# Fitting an antibody to PrtN

An arginine sits at the heart of this site on pyocin activator protein PrtN from Sphingomonadales, meeting tyrosines, a leucine and a glutamate from an antibody Fv. Every structure and binding outcome here is a prediction from a modeled interface, not a measurement.

The target sequence: MHINRLVERFLREQNLPPTKFGRLAARDPRLVLDMRMGREVRPEMEVKLRQYIASYHEAAAAERNKAA

The starting antibody: VH: QVQLVQSGAEVKKPGASVKVSCKASGYTYTNSYSHWVRQAPGQGLEWMGYIRLADGYKKYAQNFQDRVTMTRDTSISTAYMELSRLRSDDTAVYYCARESFTWDAALYLAYWGQGTTVTVSS VL: DIVMSQSPSSLSASVGDRVTITCKSSQSLYEELDGYDFLAWYQQKPGKSPKLLIYWASNLQSGVPDRFSGSGSGTDFTLTISSLQPEDFATYYCQQSLLVVTFGQGTKLEIK

The two are predicted to dock like this:
């Protein structure tokens, strides 16, 4: 899946602000808005974004287990 | 405290180029964007583009796409804007500006340089 | 391109007056997931650099007097000065940052 599509799906599914995602995942609050405008994501950044998404899901699962 | 200090006034002839510098002090957030905005005499603000200081990613306004070059030197906390093939209607004050780095306040220009007057006369 | 239109182009008012300035965008500035409108207001006094007043349509920048407020959403936005002071003589600009950056043409406020 193309990284742009992956990020947009993730944000919608998690109801996560694009600017917050960019800041936390890449320290770049414009990242998602610029990706929508054609910014090319380099391989190193793509790995960083994918790792952030995976860590987000791990943290969410850990919080659910604590509440259980 | 954050301070943006720009290079001094320039007088140029049509067809020349100008390069304006913008040095930041007291600003520790290197992942921010440096914006350039100009203002012709008696006119409004015109956005020219931005450059991300950390990696040099840049976006230019369509009107300037083929004449503007933005660069930076992170070792001296300085951004640059170069405008080529100058015309008399490029006479303006050129501002650099940077974003606030508060987590909730992205995409607005909290810090401005003092402005650099560029006069293009035949 | 998102076009930003301000009205009025200029106005005169007295100290103590309530002043409103409007800004319209050619497209919605609202981002659903952020939950904000990407609209800012700036003040510029003669011979000075612009100063940020309001970000995200209604958030007051630190150090800005609370007589300034912003409102609106989508395409229609308003800057309000609740009780005009002599130091508020300036030109005011709205700015969108959803699709690159665009400024309105400005509103000049003169104090009688």
């Amino acid at each position: 899946m193309h990284i742009n599509r992956l990020v947009e799906r993730f944000l919608r599914e998690q109801n996560l602000p694009p600017t917050k995602f960019g800041r936390l995942a890449a320290r770049d609050p414009r990242l998602v808005l610029d990706m929508r405008m054609g910014r090319e994501v380099r391989p190193e950044m793509e790995v960083k974004l994918r790792q952030y998404i995976a860590s987000y899901h791990e943290a969410a699962a850990a919080e659910r287990n604590k509440a259980a | 405290q954050v301070q943006l200090v720009q290079s001094g006034a320039e007088v140029k002839k049509p067809g020349a180029s100008v390069k304006v510098s913008c040095k930041a002090s007291g600003y520790t957030y290197t992942n921010s964007y440096s914006h350039w905005v100009r203002q012709a005499p008696g006119q409004g603000l015109e956005w020219m583009g931005y450059i991300r200081l950390a990696d040099g990613y840049k976006k230019y306004a369509q009107n300037f796409q083929d004449r503007v070059t933005m660069t930076r030197d992170t070792s001296i906390s300085t951004a640059y804007m170069e405008l080529s093939r100058l015309r008399s209607d490029d006479t303006a004050v050129y501002y650099c500006a940077r974003e606030s780095f508060t987590w909730d306040a992205a995409l607005y220009l909290a810090y401005w340089g003092q402005g650099t007057t560029v006069t293009v006369s035949s | 391109d998102i076009v930003m239109s301000q009205s009025p182009s200029s106005l005169s008012a007295s100290v103590g007056d309530r002043v409103t300035i409007t800004c319209k965008s050619s497209q919605s500035l609202y981002e659903e997931l952020d939950g904000y409108d990407f609209l800012a207001w700036y003040q510029q006094k003669p011979g000075k650099s612009p100063k940020l007043l309001i970000y995200w349509a209604s958030n007051l920048q630190s150090g800005v007097p609370d007589r300034f407020s912003g409102s609106g959403s989508g395409t229609d936005f308003t800057l309000t000065i609740s009780s005009l002071q002599p130091e508020d003589f300036a030109t005011y600009y709205c700015q969108q940052s959803l699709l690159v950056v665009t400024f309105g043409q400005g509103t000049k406020l003169e104090i009688k």

Numbering is sequential along each chain. Antibody residues are marked heavy or light, and all others belong to the target.

That central arginine is R30. The heavy chain also meets R23, R27 and R39, along with the acids D28 and D34. The light chain covers the stretch from L11 to T19 and reaches R36 and M37. Each variant is made from the current lead and compared with it, beginning with the starting antibody.

## The light chain around P18

What happens with heavy N31→D + light L33→K? The pair is predicted to be tolerated, with binding about level, so the current lead stays. Heavy D31, in CDR-H1, adds a salt bridge to R27. Light K33, in CDR-L1, still rests on P18 but lets go of L11 and N15, and heavy E99 loses its salt bridge to R30. The gain and losses may cancel.

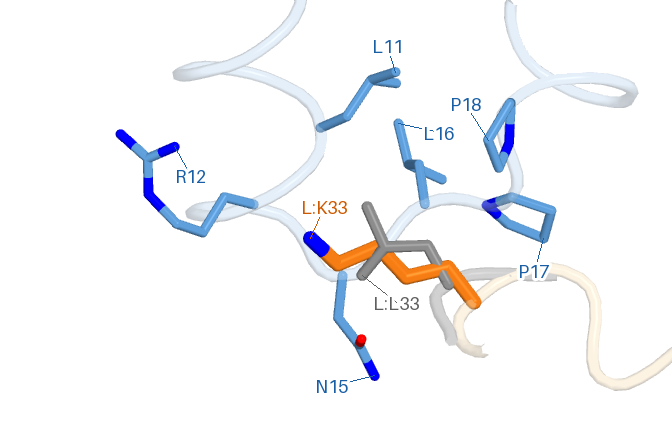
Light L33→K near L11, N15 and P18, with the old side chain gray, the new one orange and target residues blue. Throughout, dashed lines are the polar contacts of just the one model drawn; the text goes by what most predictions agree on, which may be fewer bonds.

How does heavy Y57→F + light L33→F fare? Computed binding goes down. Heavy Y57, in CDR-H2, lies against the target's D34 and R39, and the change removes its hydroxyl, while the light chain trades a leucine for a larger, rigid ring. The variant has no reliable bound arrangement, so contacts cannot tell us which change matters.

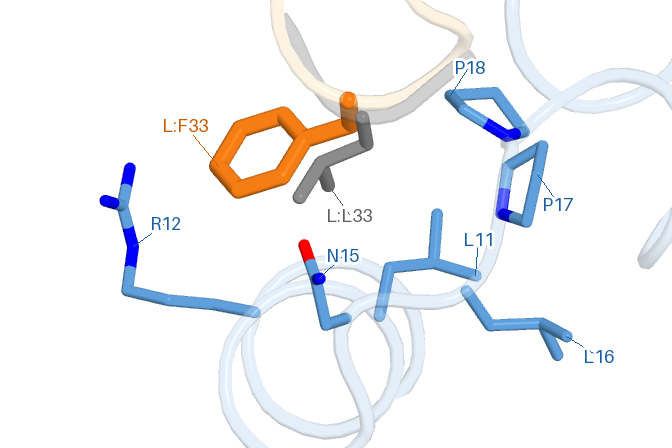
Light L33→F beside the target's L11, N15 and P18.

What if the pairing is light L33→F + light V101→D? This is predicted to be damaging, again without a dependable pose. Light V101, in CDR-L3, has no lasting target contact in the current lead. The phenylalanine common to both setbacks is the natural suspect, perhaps fitting poorly by L11 and P18, though it is never tested alone.

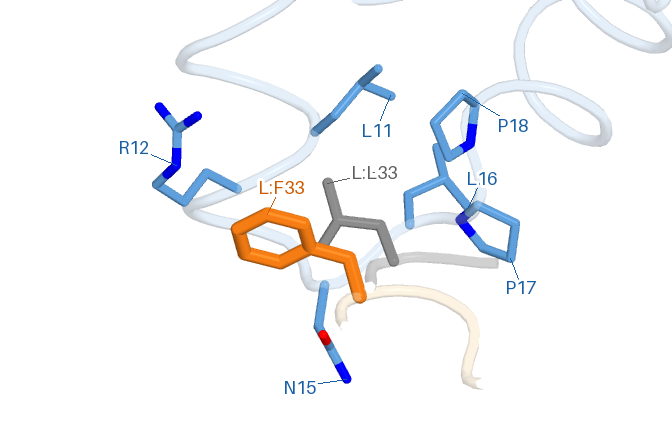
Light L33→F near L11, N15 and P18, with the variant laid onto the earlier design's pose.

## The contacts at D28, T19 and R23

What should we expect from heavy R52→F + light D34→E? Computed binding goes up sharply, and this becomes the current lead. Heavy R52, in CDR-H2, forms a salt bridge with D28 and a hydrogen bond to the R27 backbone, but sits near the like charge of R39. Phenylalanine gives up those bonds and that repulsion while staying against D28. In CDR-L1, the longer light E34 keeps the aspartate's contacts with P17 and T19, adding packing on P18 and a hydrogen bond to the T19 backbone.

Elsewhere, heavy L107 gains contact with T19 and P29, heavy Y33 loses its hydrogen bond to R39, and heavy D55 comes near the like-charged D28. Charge relief at R39 and better reach to T19 are both plausible causes, and we cannot separate them.

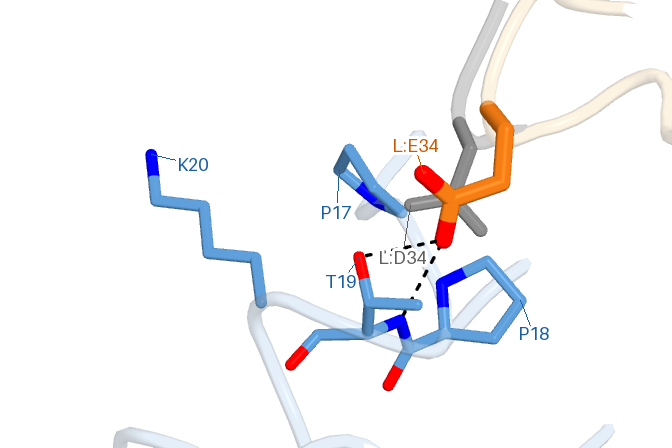
Light D34→E with the target's P17, P18, T19 and K20.

Where does heavy Y33→F + heavy Y57→R + heavy W103→E + light L33→Y take us? Computed binding goes down steeply, and the complex cannot be placed with confidence. Heavy F33, in CDR-H1, lacks the hydroxyl that bonds to D28, and heavy R57 could put positive charge back beside R39. Heavy W103, which lies on R23, is also gone, and light position 33 again holds a ring. Any of these might contribute.

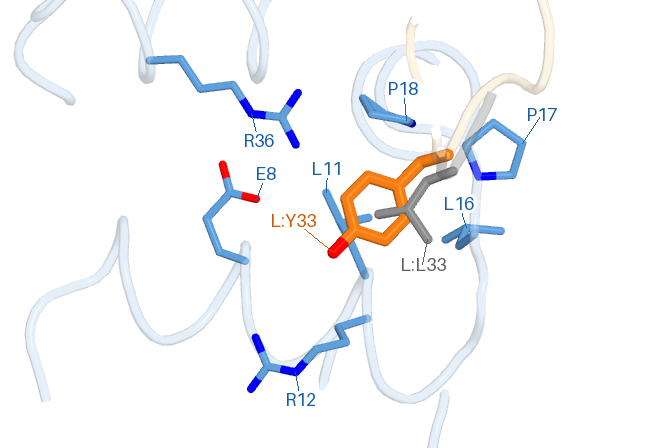
Light L33→Y among L11, R12, P18 and R36.

And heavy W103→D + light V100→G? This pair is predicted to be advantageous, and both changes are carried forward. In CDR-H3, the tryptophan only leans on R23, whereas aspartate keeps that contact and adds a salt bridge. Light position 100 just grazes R30 and M37 before and after. The charge pair is the likelier explanation, although glycine may also alter how CDR-L3 bends.

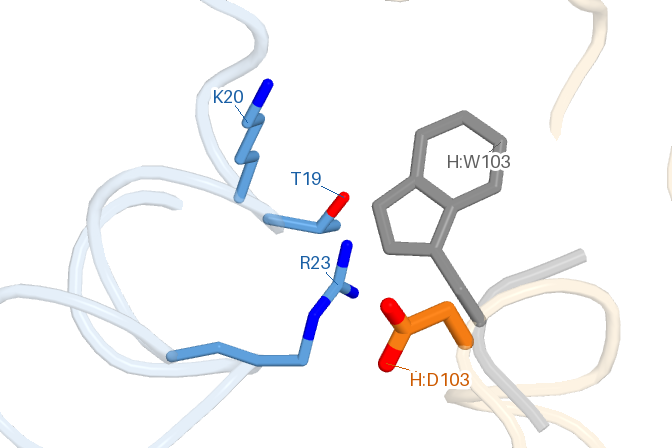
Heavy W103→D beside T19, K20 and R23.

## CDR-L1 and CDR-H1

What comes of heavy Y57→D + light E31→D + light L33→A + light E34→Q? The set is predicted to be severely damaging. With no trustworthy pose, we can only reason from the current lead. Smaller residues at heavy 57 and light 33 offer less packing surface, a shorter acid may miss light E31's salt bridge to R36, and glutamine removes the charge beside the T19 backbone.

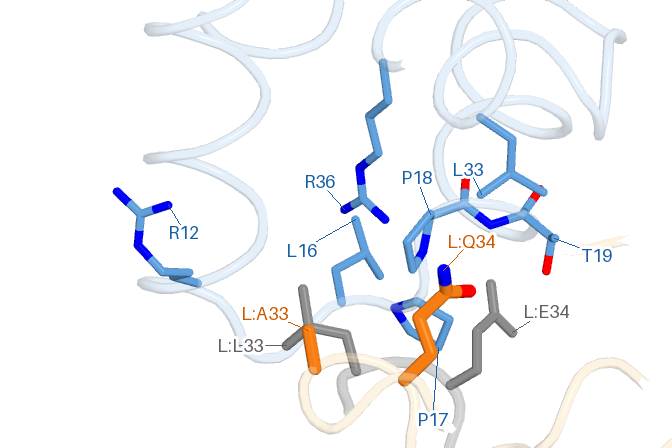
Light E34→Q + light L33→A near P17, P18 and T19, with the variant overlaid on the earlier design's pose.

Which way does heavy Y33→Q + light E34→Y move things? Computed binding goes down a long way, leaving the bound geometry uncertain. Glutamine can form hydrogen bonds but lacks the ring that heavy Y33 lays against D28 and R30. A bulky tyrosine probably cannot reproduce light E34's hydrogen bonding to T19, so both chains may lose an anchor.

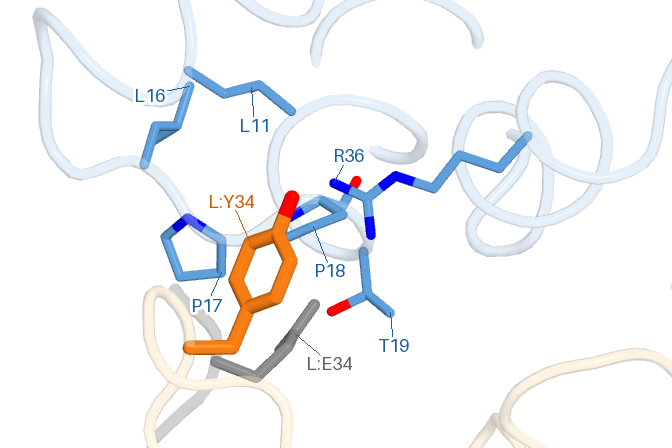
Light E34→Y by P17, P18 and T19, with the variant placed on the earlier design's pose.

How about light L33→W + light F38→E? The prediction is heavy damage to binding, with no settled pose. Light F38 covers T19 and the target's own L33, a partly hydrophobic patch where burying a charge should be costly. Tryptophan may also be too large for the space by L11 and P18.

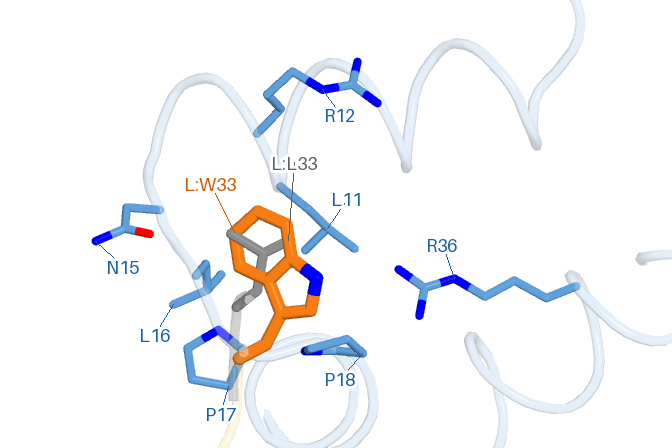
Light L33→W with L11, N15, P18 and R36.

What does heavy Y33→V + heavy F52→Y + heavy D103→N + light L33→Y do? Computed binding goes down markedly, and no convincing complex emerges. Valine cannot supply the side-chain hydrogen bond to D28, and neutral asparagine cannot form a salt bridge with R23. The added hydroxyl near D28 and the ring near P18 cannot be judged separately.

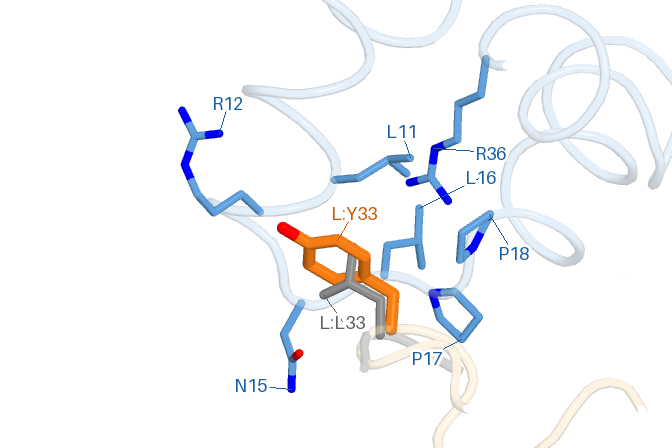
Light L33→Y alongside L11, R12, N15 and P18.

## CDR-H3 and CDR-L3 around R30

What is the effect of heavy A110→V + light V101→Y? Computed binding holds about steady, and neither change is kept. Heavy position 110 makes no lasting target contact with either side chain. Light Y101 settles against R30, which the valine only brushes, and R30 gains hydrogen bonds with heavy Y50 and the light S97 backbone. Possibly offsetting this, the salt bridge from heavy E99 to R30 disappears, as does heavy D103's packing on R23.

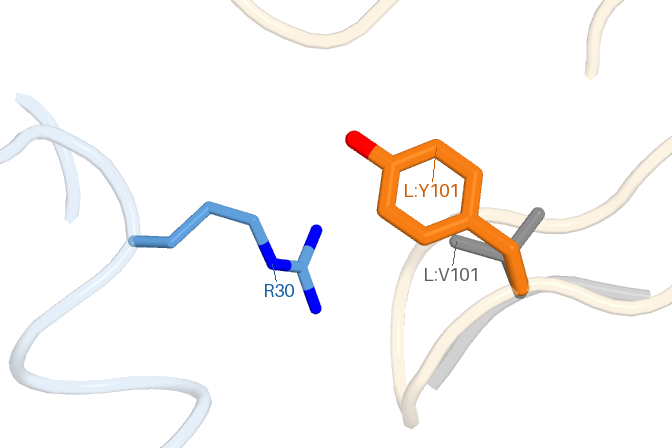
Light V101→Y next to the target's R30.

What follows from heavy E99→T + heavy A106→D + heavy A110→V + light S97→V? Computed binding goes up, and all four changes enter the current lead. Where the alanine scarcely reaches R23, heavy D106 forms a salt bridge with it and rests on P29. Heavy D103 exchanges its own R23 salt bridge for a backbone hydrogen bond.

Heavy T99 gives up the glutamate's salt bridge to R30, and heavy L107 loses its backbone bond to R30 and its contact with T19. R30 instead bonds to heavy Y50 and the light V97 backbone. Neutral partners apparently can satisfy this arginine, though no single change can claim the gain.

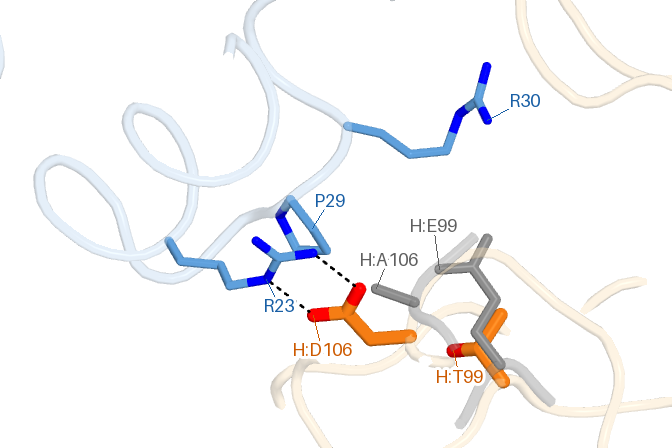
Heavy A106→D + heavy E99→T with R23, P29 and R30.

## Across the site from P18 to M37

How does the interface respond to heavy Y29→E + heavy Y33→I + light E31→S + light E34→M? These changes are predicted to be very damaging, and the pose is unresolved. Heavy Y29 has no stable target contact, but the other changes remove the groups that bond to D28, R36 and T19. Losing those polar links together could explain the drop.

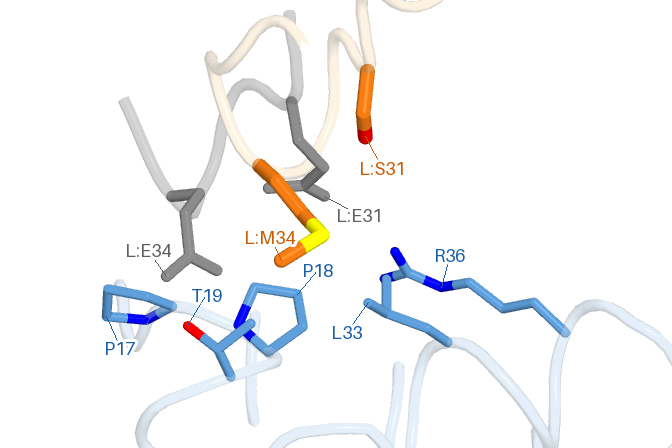
Light E34→M + light E31→S near P18, T19 and R36.

What would you predict for heavy Y33→W + light L33→I? Computed binding goes down sharply. Tryptophan still lies against D28 and R30 but loses the hydrogen bond to D28. Isoleucine keeps N15 and P18 while shifting from L11 and R12 to L16 and P17. Both changes preserve the general chemistry, which suggests that exact geometry matters at one or both positions.

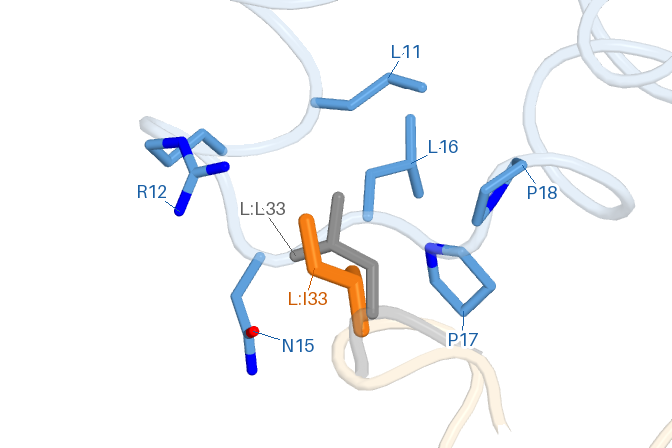
Light L33→I beside L11, R12 and the stretch from N15 to P18.

Where does heavy N31→L + light L99→F land? It is predicted to be tolerated, with no clear gain, so the current lead stands. Leucine meets R27 as asparagine does, and phenylalanine in CDR-L3 maintains the contact with M37, although heavy K59 loses touch with that methionine. These positions seem fairly forgiving.

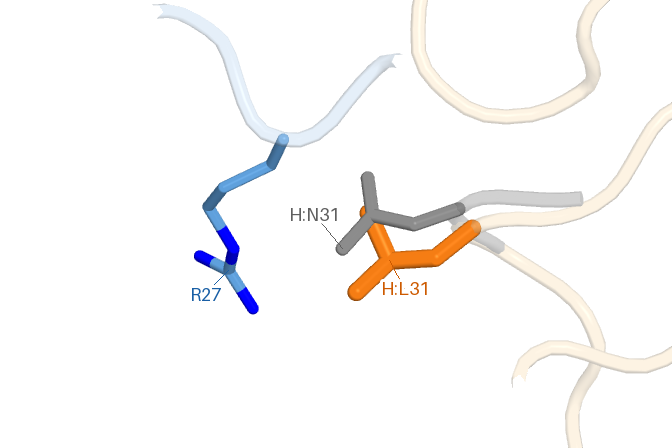
Heavy N31→L next to the target's R27.

What about heavy Y33→I + heavy D103→E + light V97→T + light L99→I? Computed binding goes down by a wide margin. Heavy E103 gains a salt bridge to R23, light T97 adds a hydrogen bond to R30, and light I99 stays on M37, which heavy K59 leaves. Heavy I33, however, keeps only R30 and loses D28 entirely. That loss plausibly outweighs the new bonds, although the variant does not isolate it.

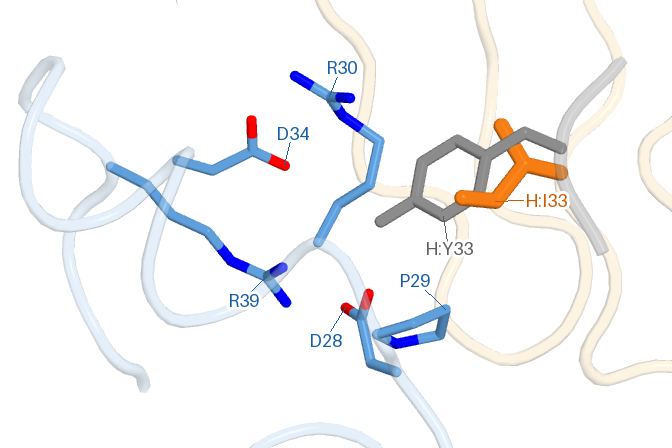
Heavy Y33→I among the target's D28, P29, R30, D34 and R39.

## The whole interface

The best design combines heavy R52→F + heavy E99→T + heavy W103→D + heavy A106→D + heavy A110→V with light D34→E + light S97→V + light V100→G. Its computed binding is far above the starting antibody's, and its interface is modeled with confidence.

Its sequence: VH: QVQLVQSGAEVKKPGASVKVSCKASGYTYTNSYSHWVRQAPGQGLEWMGYIFLADGYKKYAQNFQDRVTMTRDTSISTAYMELSRLRSDDTAVYYCARTSFTDDADLYLVYWGQGTTVTVSS VL: DIVMSQSPSSLSASVGDRVTITCKSSQSLYEELEGYDFLAWYQQKPGKSPKLLIYWASNLQSGVPDRFSGSGSGTDFTLTISSLQPEDFATYYCQQVLLGVTFGQGTKLEIK

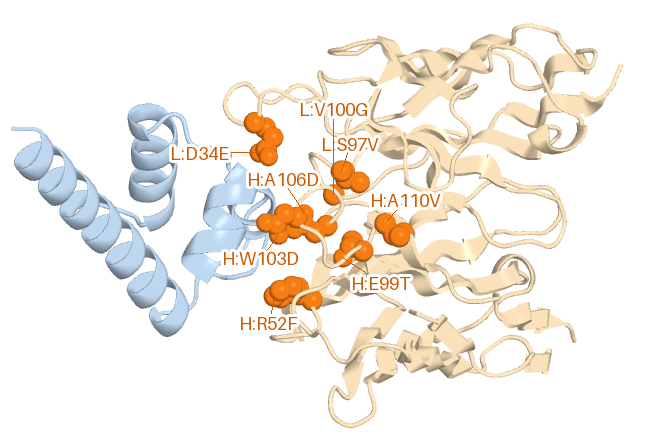
The whole final complex, with the target pale blue, the antibody pale orange and side chains that differ from the start as orange spheres.

So what does PrtN want from a binder? Around D28, the predictions favor tyrosine at heavy 33, offering both a ring and a hydroxyl, and phenylalanine over arginine at heavy 52. The target's arginines call for different partners: acids at heavy 103 and 106 for R23, light E31 for R36, and heavy D55 and heavy Y57 for R39. R30 appears well served by packing and neutral hydrogen bonds, the latter from heavy Y50 and the backbone at light 97.

On the light side, the predictions favor glutamate at light 34 to reach the T19 backbone, leucine at light 33 against L11 and P18, and phenylalanine at light 38. Heavy 31 and light 99 allow some freedom.

They argue against replacing heavy Y33, removing the acid at light 34, or putting an aromatic ring at light 33. Each of these is tested only alongside other changes, so the blame is inferred, but computed binding goes down in every variant that contains one.